The target is a DUF2147 domain-containing protein from Echinicola.

Target sequence: MTKVKLLLFSINMFFIWPIMAQDGEEILGEWVTSDGTAKLEIEKEKDSFFARVVWLANPNENGAPKLDHQNADRSLRQRPILGLKIIKSLQYKDGKWVDGELYDPESGETYSCQLKLDDKGVLEVRGYLGMPVFGRSVFWNRAK

Starting nanobody, numbered sequentially along the chain: EVQLVESGGGLVQAGGSLRLSCVASGITVERSTLAWYRQPPGNERDWVATIFRKYILYADSVKGRFTVSRDNAKNTLYLQMNSLEPEDTATYYCWDDDDQIWGQGTLVTVSS

Modelled complex:
Amino acid sequence: MTKVKLLLFSINMFFIWPIMAQDGEEILGEWVTSDGTAKLEIEKEKDSFFARVVWLANPNENGAPKLDHQNADRSLRQRPILGLKIIKSLQYKDGKWVDGELYDPESGETYSCQLKLDDKGVLEVRGYLGMPVFGRSVFWNRAK
Amino acid sequence: EVQLVESGGGLVQAGGSLRLSCVASGITVERSTLAWYRQPPGNERDWVATIFRKYILYADSVKGRFTVSRDNAKNTLYLQMNSLEPEDTATYYCWDDDDQIWGQGTLVTVSS
């Protein structure tokens, strides 16, 4: 006679579905190093994140722009540090940004890189060779 | 996929002017860190200028004589070179620092 059908799945599809979840975009924007000497802008390109030097407290050295003198590639040693993409290839995974590369103009070395955002909004930038546990961290604060 | 194509090089007398162009594809010049380099005959490439957002940085040897600009609608970077000297003779390259891509270069010869 009468069949009671309970097709409720059409209503359940839109309430708390994680389609609104950010793909790690909470770190986008400007950050300042804890010593106040640099500002970095974190941007997203397709599915990866990168950080670029957008401000230096001391942008000049001996009257000229501060240059990337330690770079292993001699042809790049004269490039200014301002504007460099120093972190790249970060992937957001399970609340962290992983598998990145960090270039340090001070040493000319490239490290593996992970970022983590703590509950106070401080960004931990961890550089390492091999395993992350053997790395070192610096901390960035969101720029006001 | 990123390509940079320079043009505008040639022979010019000392004291003269040239404008170089770098047409980009695969990137947006407005949002990129871009530079001009030059390679004098028999020498290494030397940095000339960098443009990044509102910042334009010049090597001391070209300050006051060279001007970088861009046309975002044409996705093109320019180098205006005035008061050219024989020491400015070089192949000029456009460089995309973000992707680490060189253009093919354009030769500038400044005769005395």
């Amino acid at each position: 006679m009468t069949k009671v059908k309970l097709l409720l799945f059409s209503i359940n599809m839109f309430f708390i579905w994680p389609i609104m979840a950010q793909d790690g975009e909470e770190i986008l924007g400007e950050w300042v190093t804890s010593d106040g000497t640099a500002k970095l802008e974190i941007e997203k390109e397709k599915d990866s994140f990168f950080a670029r030097v957008v401000w230096l407290a001391n942008p000049n050295e001996n009257g000229a722009p501060k240059l990337d003198h330690q770079n292993a590639d001699r042809s790049l040693r004269q490039r200014p540090i301002l504007g460099l993409k120093i972190i790249k290839s970060l992937q957001y995974k399970d609340g962290k940004w992983v598998d990145g590369e960090l270039y340090d103009p001070e040493s000319g070395e490239t490290y593996s890189c992970q970022l983590k955002l703590d509950d106070k909004g401080v960004l931990e930038v961890r550089g390492y060779l091999g395993m992350p546990v053997f790395g070192r961290s610096v901390f960035w604060n969101r720029a006001k | 996929e990123v390509q940079l194509v320079e043009s505008g090089g040639g022979l010019v007398q000392a004291g003269g002017s040239l404008r170089l162009s770098c047409v980009a594809s695969g990137i947006t010049v407005e949002r990129s860190t871009l530079a001009w380099y030059r390679q004098p005959p028999g020498n290494e490439r030397d940095w000339v200028a960098t443009i990044f957002r509102k910042y334009i940085l010049y090597a001391d040897s070209v300050k006051g004589r060279f001007t970088v600009s861009r046309d975002n609608a044409k996705n093109t970077l320019y180098l205006q070179m005035n008061s050219l000297e024989p020491e400015d003779t070089a192949t000029y390259y456009c460089w995309d620092d973000d992707d680490q891509i060189w253009g093919q270069g354009t030769l500038v010869t400044v005769s005395s």

Every structure and effect described here comes from a computer prediction of the interface, not from measurement.

The first design swaps the binder's aspartate 98 to tyrosine, in CDR3, and underperforms the starting nanobody in silico by a wide margin. Asp98 forms a salt bridge with target Arg52 and rests against target Lys85. With tyrosine, the complex has no reliable predicted arrangement, plausibly because a bulky, neutral ring is a poor substitute for a carboxylate beside two basic residues. The starting nanobody remains the incumbent, the best design so far and the base for the next swap.

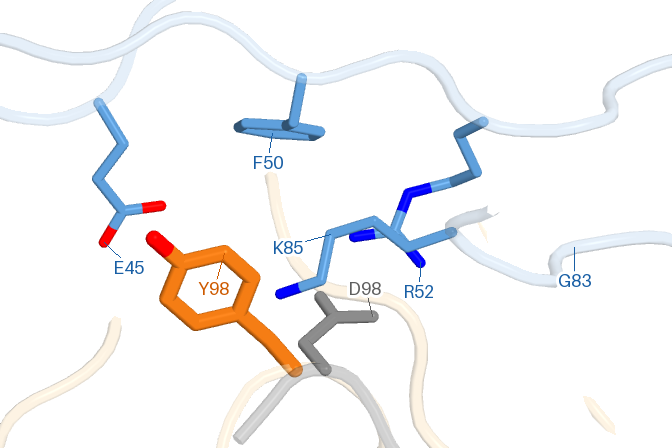
Aspartate 98 to tyrosine, with the old side chain gray, the new one orange and target residues, including Arg52 and Lys85, blue. Only one of the repeated predictions is pictured each time, with dashes for its possible hydrogen bonds; a bond that most other predictions lack is treated as absent in the text.

In CDR1, swapping arginine 31 to tyrosine gives a design that underperforms in silico. Either side chain only grazes target Arg52, and binder Phe52 even gains a contact with target Leu82. The contacts do not explain the decline, and Arg31 stays.

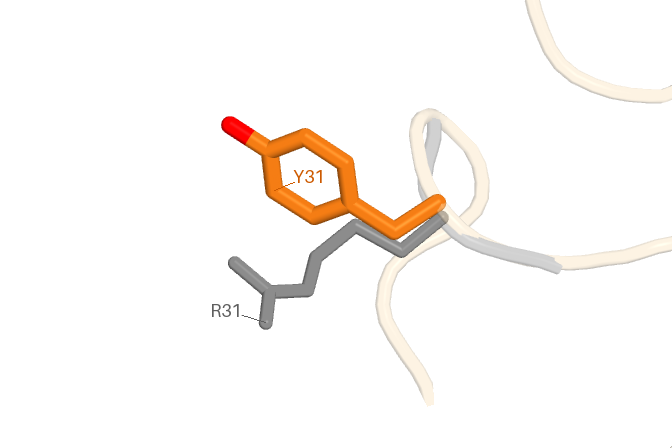
Arginine 31 to tyrosine, with no target residue near enough to draw.

Next comes glutamine 100 to tryptophan, in CDR3, which heavily underperforms the incumbent in silico. Gln100 merely brushes target Arg79, yet the tryptophan variant cannot be placed on the target with confidence. A lightly engaged position, it seems, does not necessarily have room for a large ring.

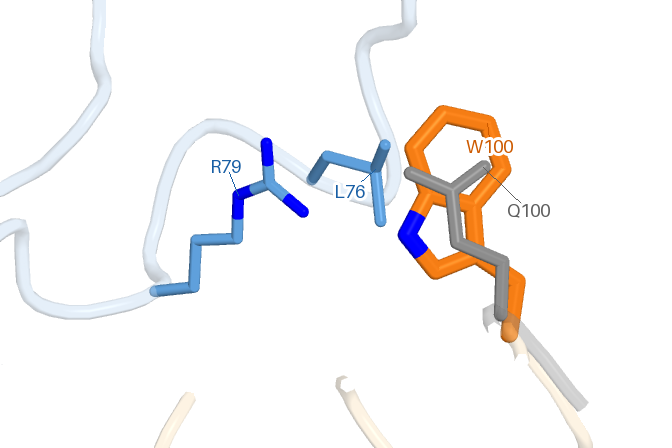
Glutamine 100 to tryptophan, beside target Leu76 and Arg79.

Swapping tyrosine 55 to asparagine, in CDR2, outperforms the incumbent in silico. Tyr55 lies against target Leu82, whereas the smaller Asn55 holds no consistent contact. Elsewhere, binder Arg31 gains a salt bridge with target Glu43, and binder Phe52 trades its contact with target Arg52 for one with Leu82. The benefit may therefore be indirect, with a less bulky residue letting its neighbors settle differently. Asn55 is carried forward.

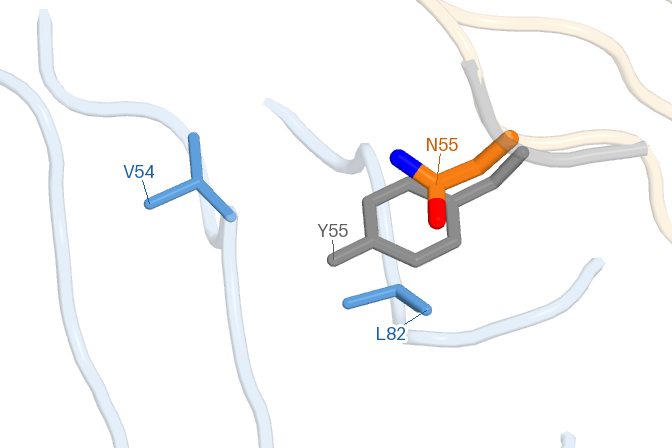
Tyrosine 55 to asparagine, near target Val54 and Leu82.

On this new incumbent, aspartate 97 to tryptophan, in CDR3, underperforms severely in silico. Asp97 makes a salt bridge with target Arg79, and the variant yields no dependable binding pose. Tryptophan removes a polar group and adds considerable bulk, and this design cannot separate the two effects.

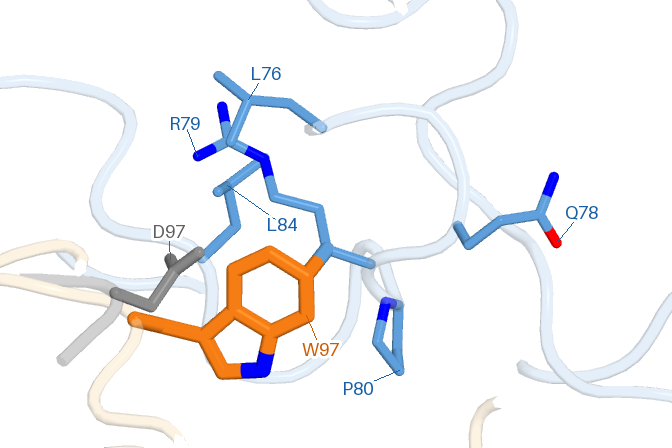
Aspartate 97 to tryptophan, among target Leu76, Gln78, Arg79, Pro80 and Leu84.

A design with aspartate 97 to phenylalanine also underperforms greatly in silico. The partner for target Arg79 is gone, and again no trustworthy pose emerges. The two aromatic swaps together suggest that a rigid ring fits poorly here.

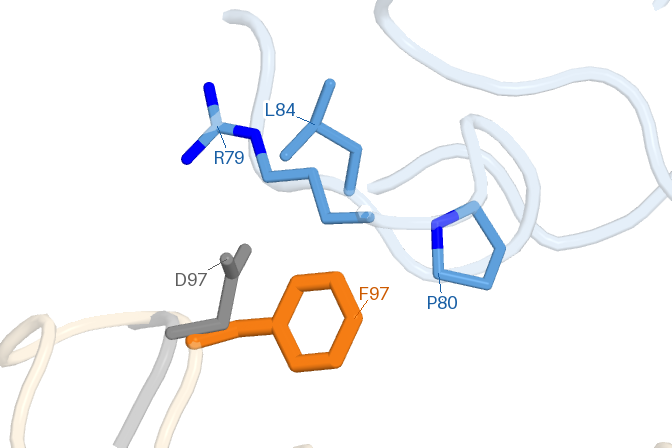
Aspartate 97 to phenylalanine, with target Arg79, Pro80 and Leu84.

With aspartate 97 to glycine, the binder underperforms the incumbent in silico by a large margin. Gly97 has no side chain to reach target Arg79 and keeps no regular contact. Binder Trp95 picks up packing against Arg79, but binder Arg31 loses its bridge to target Glu43. Leaving this position empty appears costly too.

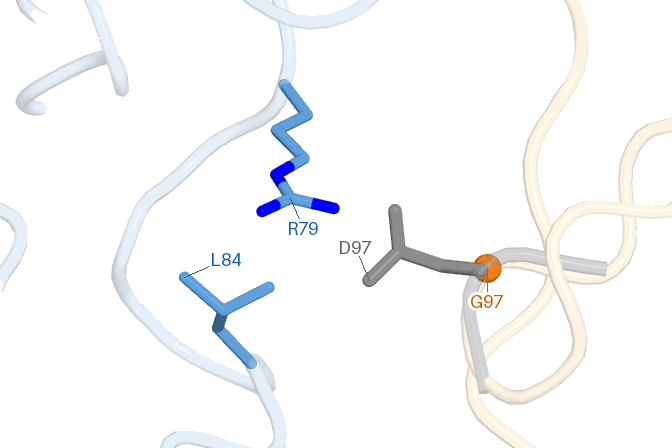
Aspartate 97 to glycine, next to target Arg79 and Leu84.

Changing aspartate 97 to glutamine produces a design that outperforms the incumbent in silico. Gln97 packs against target Arg79 in place of the salt bridge. Binder Trp95 also meets Arg79, binder Gln100 reaches target Leu76, and binder Phe52 regains target Arg52. In exchange, binder Arg31 loses its bridge to target Glu43, and binder Thr33 its packing against target Gly83. Position 97 seems to need a medium-sized polar side chain more than a negative charge. Gln97 is kept.

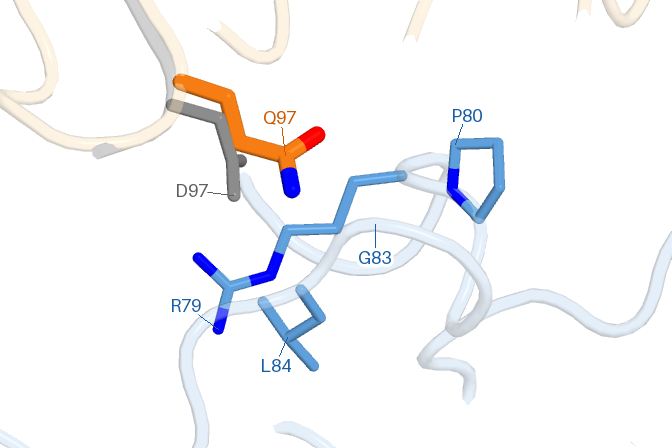
Aspartate 97 to glutamine, with target Arg79, Pro80, Gly83 and Leu84.

In CDR1, threonine 33 to valine outperforms in silico. Thr33 hydrogen-bonds to target Arg52 and the backbone of target Gly83, while Val33 only skims both. Losing hydrogen bonds does not itself explain a gain. One possibility is that valine keeps the compact, branched shape while avoiding the cost of stripping water from a hydroxyl. Val33 joins Asn55 and Gln97 in the incumbent.

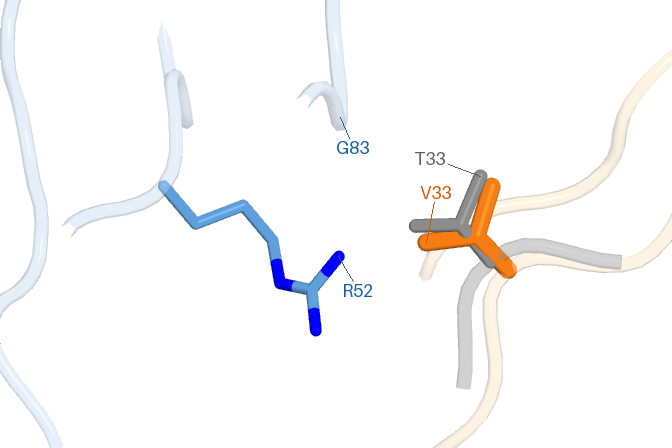
Threonine 33 to valine, beside target Arg52 and Gly83.

The next design swaps threonine 50 to isoleucine, in CDR2, and underperforms sharply in silico. Both residues sit against target Pro80, but the surroundings shift. Binder Trp47, Asn55 and Trp95 gain contacts with target Ala64, the Val54 backbone and Pro80, respectively. Meanwhile the binder's framework loses the Glu44 salt bridge to target Arg74, the Arg45 backbone hydrogen bond to target Gln78 and the Trp47 packing against target Leu67. The larger side chain may nudge the framework away from the target.

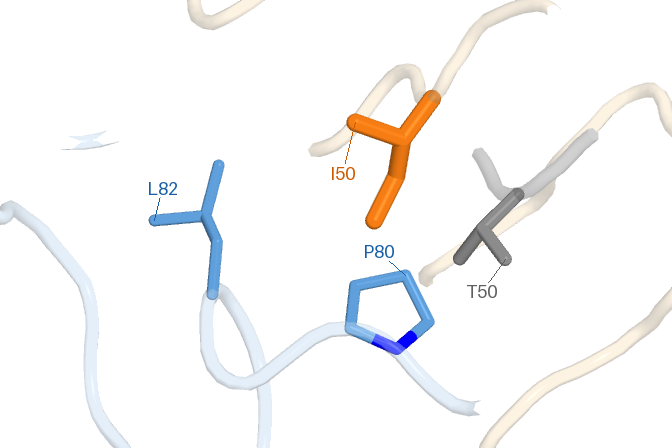
Threonine 50 to isoleucine, near target Pro80 and Leu82.

Swapping valine 33 to glutamine greatly underperforms the incumbent in silico. Valine's light touch on target Arg52 and Gly83 gives way to a complex with no confidently predicted arrangement. Since threonine and valine are both accommodated, the longer glutamine probably lacks room.

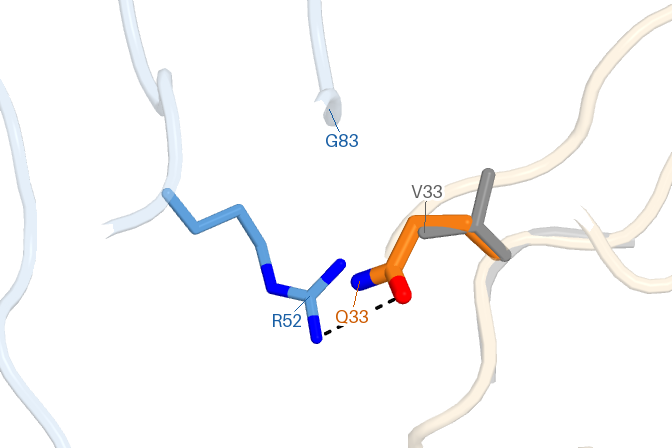
Valine 33 to glutamine, with target Arg52 and Gly83.

In CDR2, leucine 57 to threonine underperforms by a wide margin in silico. Leu57 nestles against target Pro65, Pro80 and Leu82, a nonpolar patch well suited to leucine. The shorter, more polar Thr57 scarcely reaches Pro65. Binder Arg53 gains packing against target Glu41, but the framework contacts with target Arg74, Gln78 and Leu67 lost in the Ile50 design disappear here too. Filling this patch likely helps seat the whole nanobody.

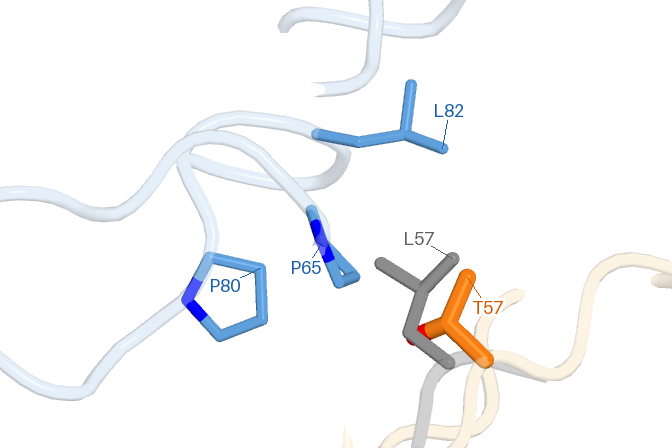
Leucine 57 to threonine, facing target Pro65, Pro80 and Leu82.

A design carrying aspartate 99 to asparagine, in CDR3, roughly matches the incumbent in silico. Neither residue has a lasting contact with the target, so this charge appears to matter little. Asp99 stays.

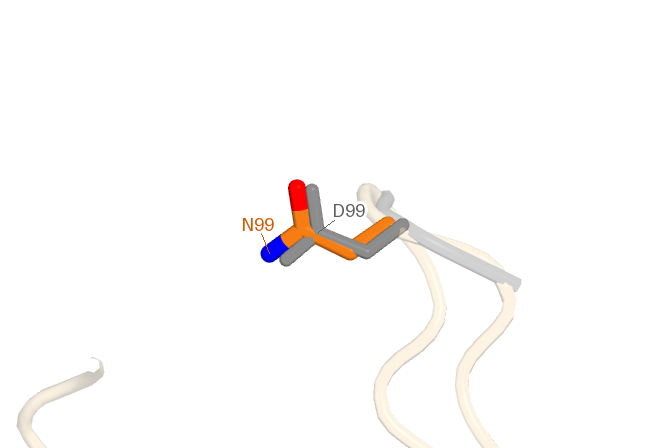
Aspartate 99 to asparagine, with no target residue close enough to show.

Swapping asparagine 55 to histidine leaves performance in silico about the same. In the current incumbent, Asn55 has come to rest against target Leu82, and His55 does likewise. Either polar side chain seems adequate for that contact, and Asn55 is retained.

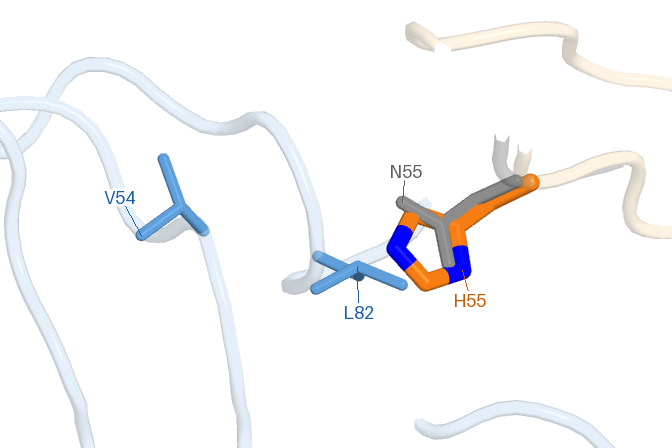
Asparagine 55 to histidine, beside target Val54 and Leu82.

With phenylalanine 52 to aspartate, in CDR2, the binder underperforms in silico. Its Phe52 ring lies against target Arg52, Val54 and Gly83, whereas Asp52 only grazes target Leu82 and Gly83 and forms no salt bridge with the arginine. A new bridge from binder Lys54 to target Glu30 apparently cannot make up for the lost packing.

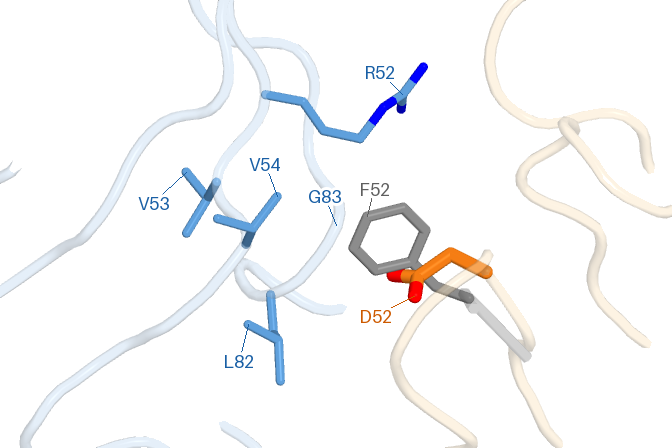
Binder phenylalanine 52 to aspartate, among target Arg52, Val54, Leu82 and Gly83.

Also in CDR2, tyrosine 58 to phenylalanine performs about level with the incumbent in silico. Both rings make only glancing contact with target Pro65, suggesting that the hydroxyl adds little at the interface. The swap is not adopted.

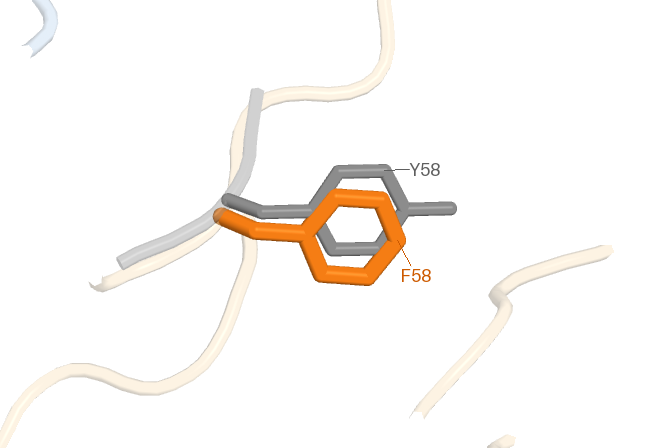
Tyrosine 58 to phenylalanine, with no target residue within drawing range.

Swapping aspartate 98 to glutamine, in CDR3, underperforms drastically in silico. In the incumbent, Asp98 forms salt bridges with both target Arg52 and Lys85, and with glutamine no reliable pose is found. Tyrosine fares similarly at this position, which points to a need for the short, negatively charged side chain.

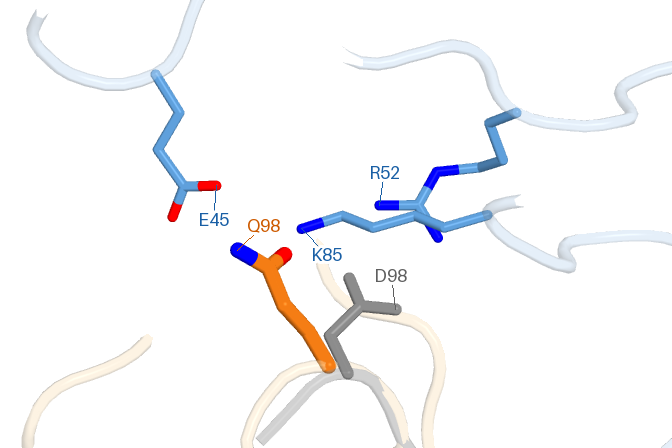
Aspartate 98 to glutamine, laid onto the earlier design's pose, with target Glu45, Arg52 and Lys85.

The best design overall combines threonine 33 to valine, tyrosine 55 to asparagine and aspartate 97 to glutamine. It far outperforms the starting nanobody in silico, and its interface is predicted with confidence.

Final sequence: EVQLVESGGGLVQAGGSLRLSCVASGITVERSVLAWYRQPPGNERDWVATIFRKNILYADSVKGRFTVSRDNAKNTLYLQMNSLEPEDTATYYCWDQDDQIWGQGTLVTVSS

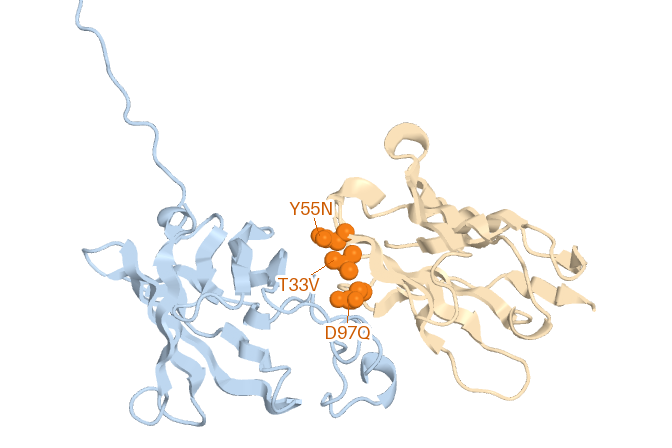
The whole final complex, with the target pale blue, the binder pale orange and the side chains that differ from the start as orange spheres.

Against this target, the predictions favor nonpolar packing flanked by matched charges. Binder Leu57 and Trp47 cover the patch around target Pro65 and Pro80, the binder's aromatic Phe52 lies over target Arg52, Val54 and Gly83, and binder Trp95 meets target Leu76 and Arg79. Among the charges, binder Asp98 has the clearest support, pairing with target Arg52 and Lys85. Binder Arg53 pairs with target Glu41 and Glu43, and binder Glu44 with target Arg74, although no swap tests these two residues or the two tryptophans.

Elsewhere on the binder, the predictions prefer a compact valine at 33, threonine over isoleucine at 50, asparagine or histidine at 55, and glutamine at 97, while conservative swaps at 58 and 99 make little difference. They disfavor neutralizing Asp98, replacing Phe52 or Leu57 with small polar residues, lengthening the side chain at 33, removing it at 97, and introducing aromatic bulk at 31, 97 or 100.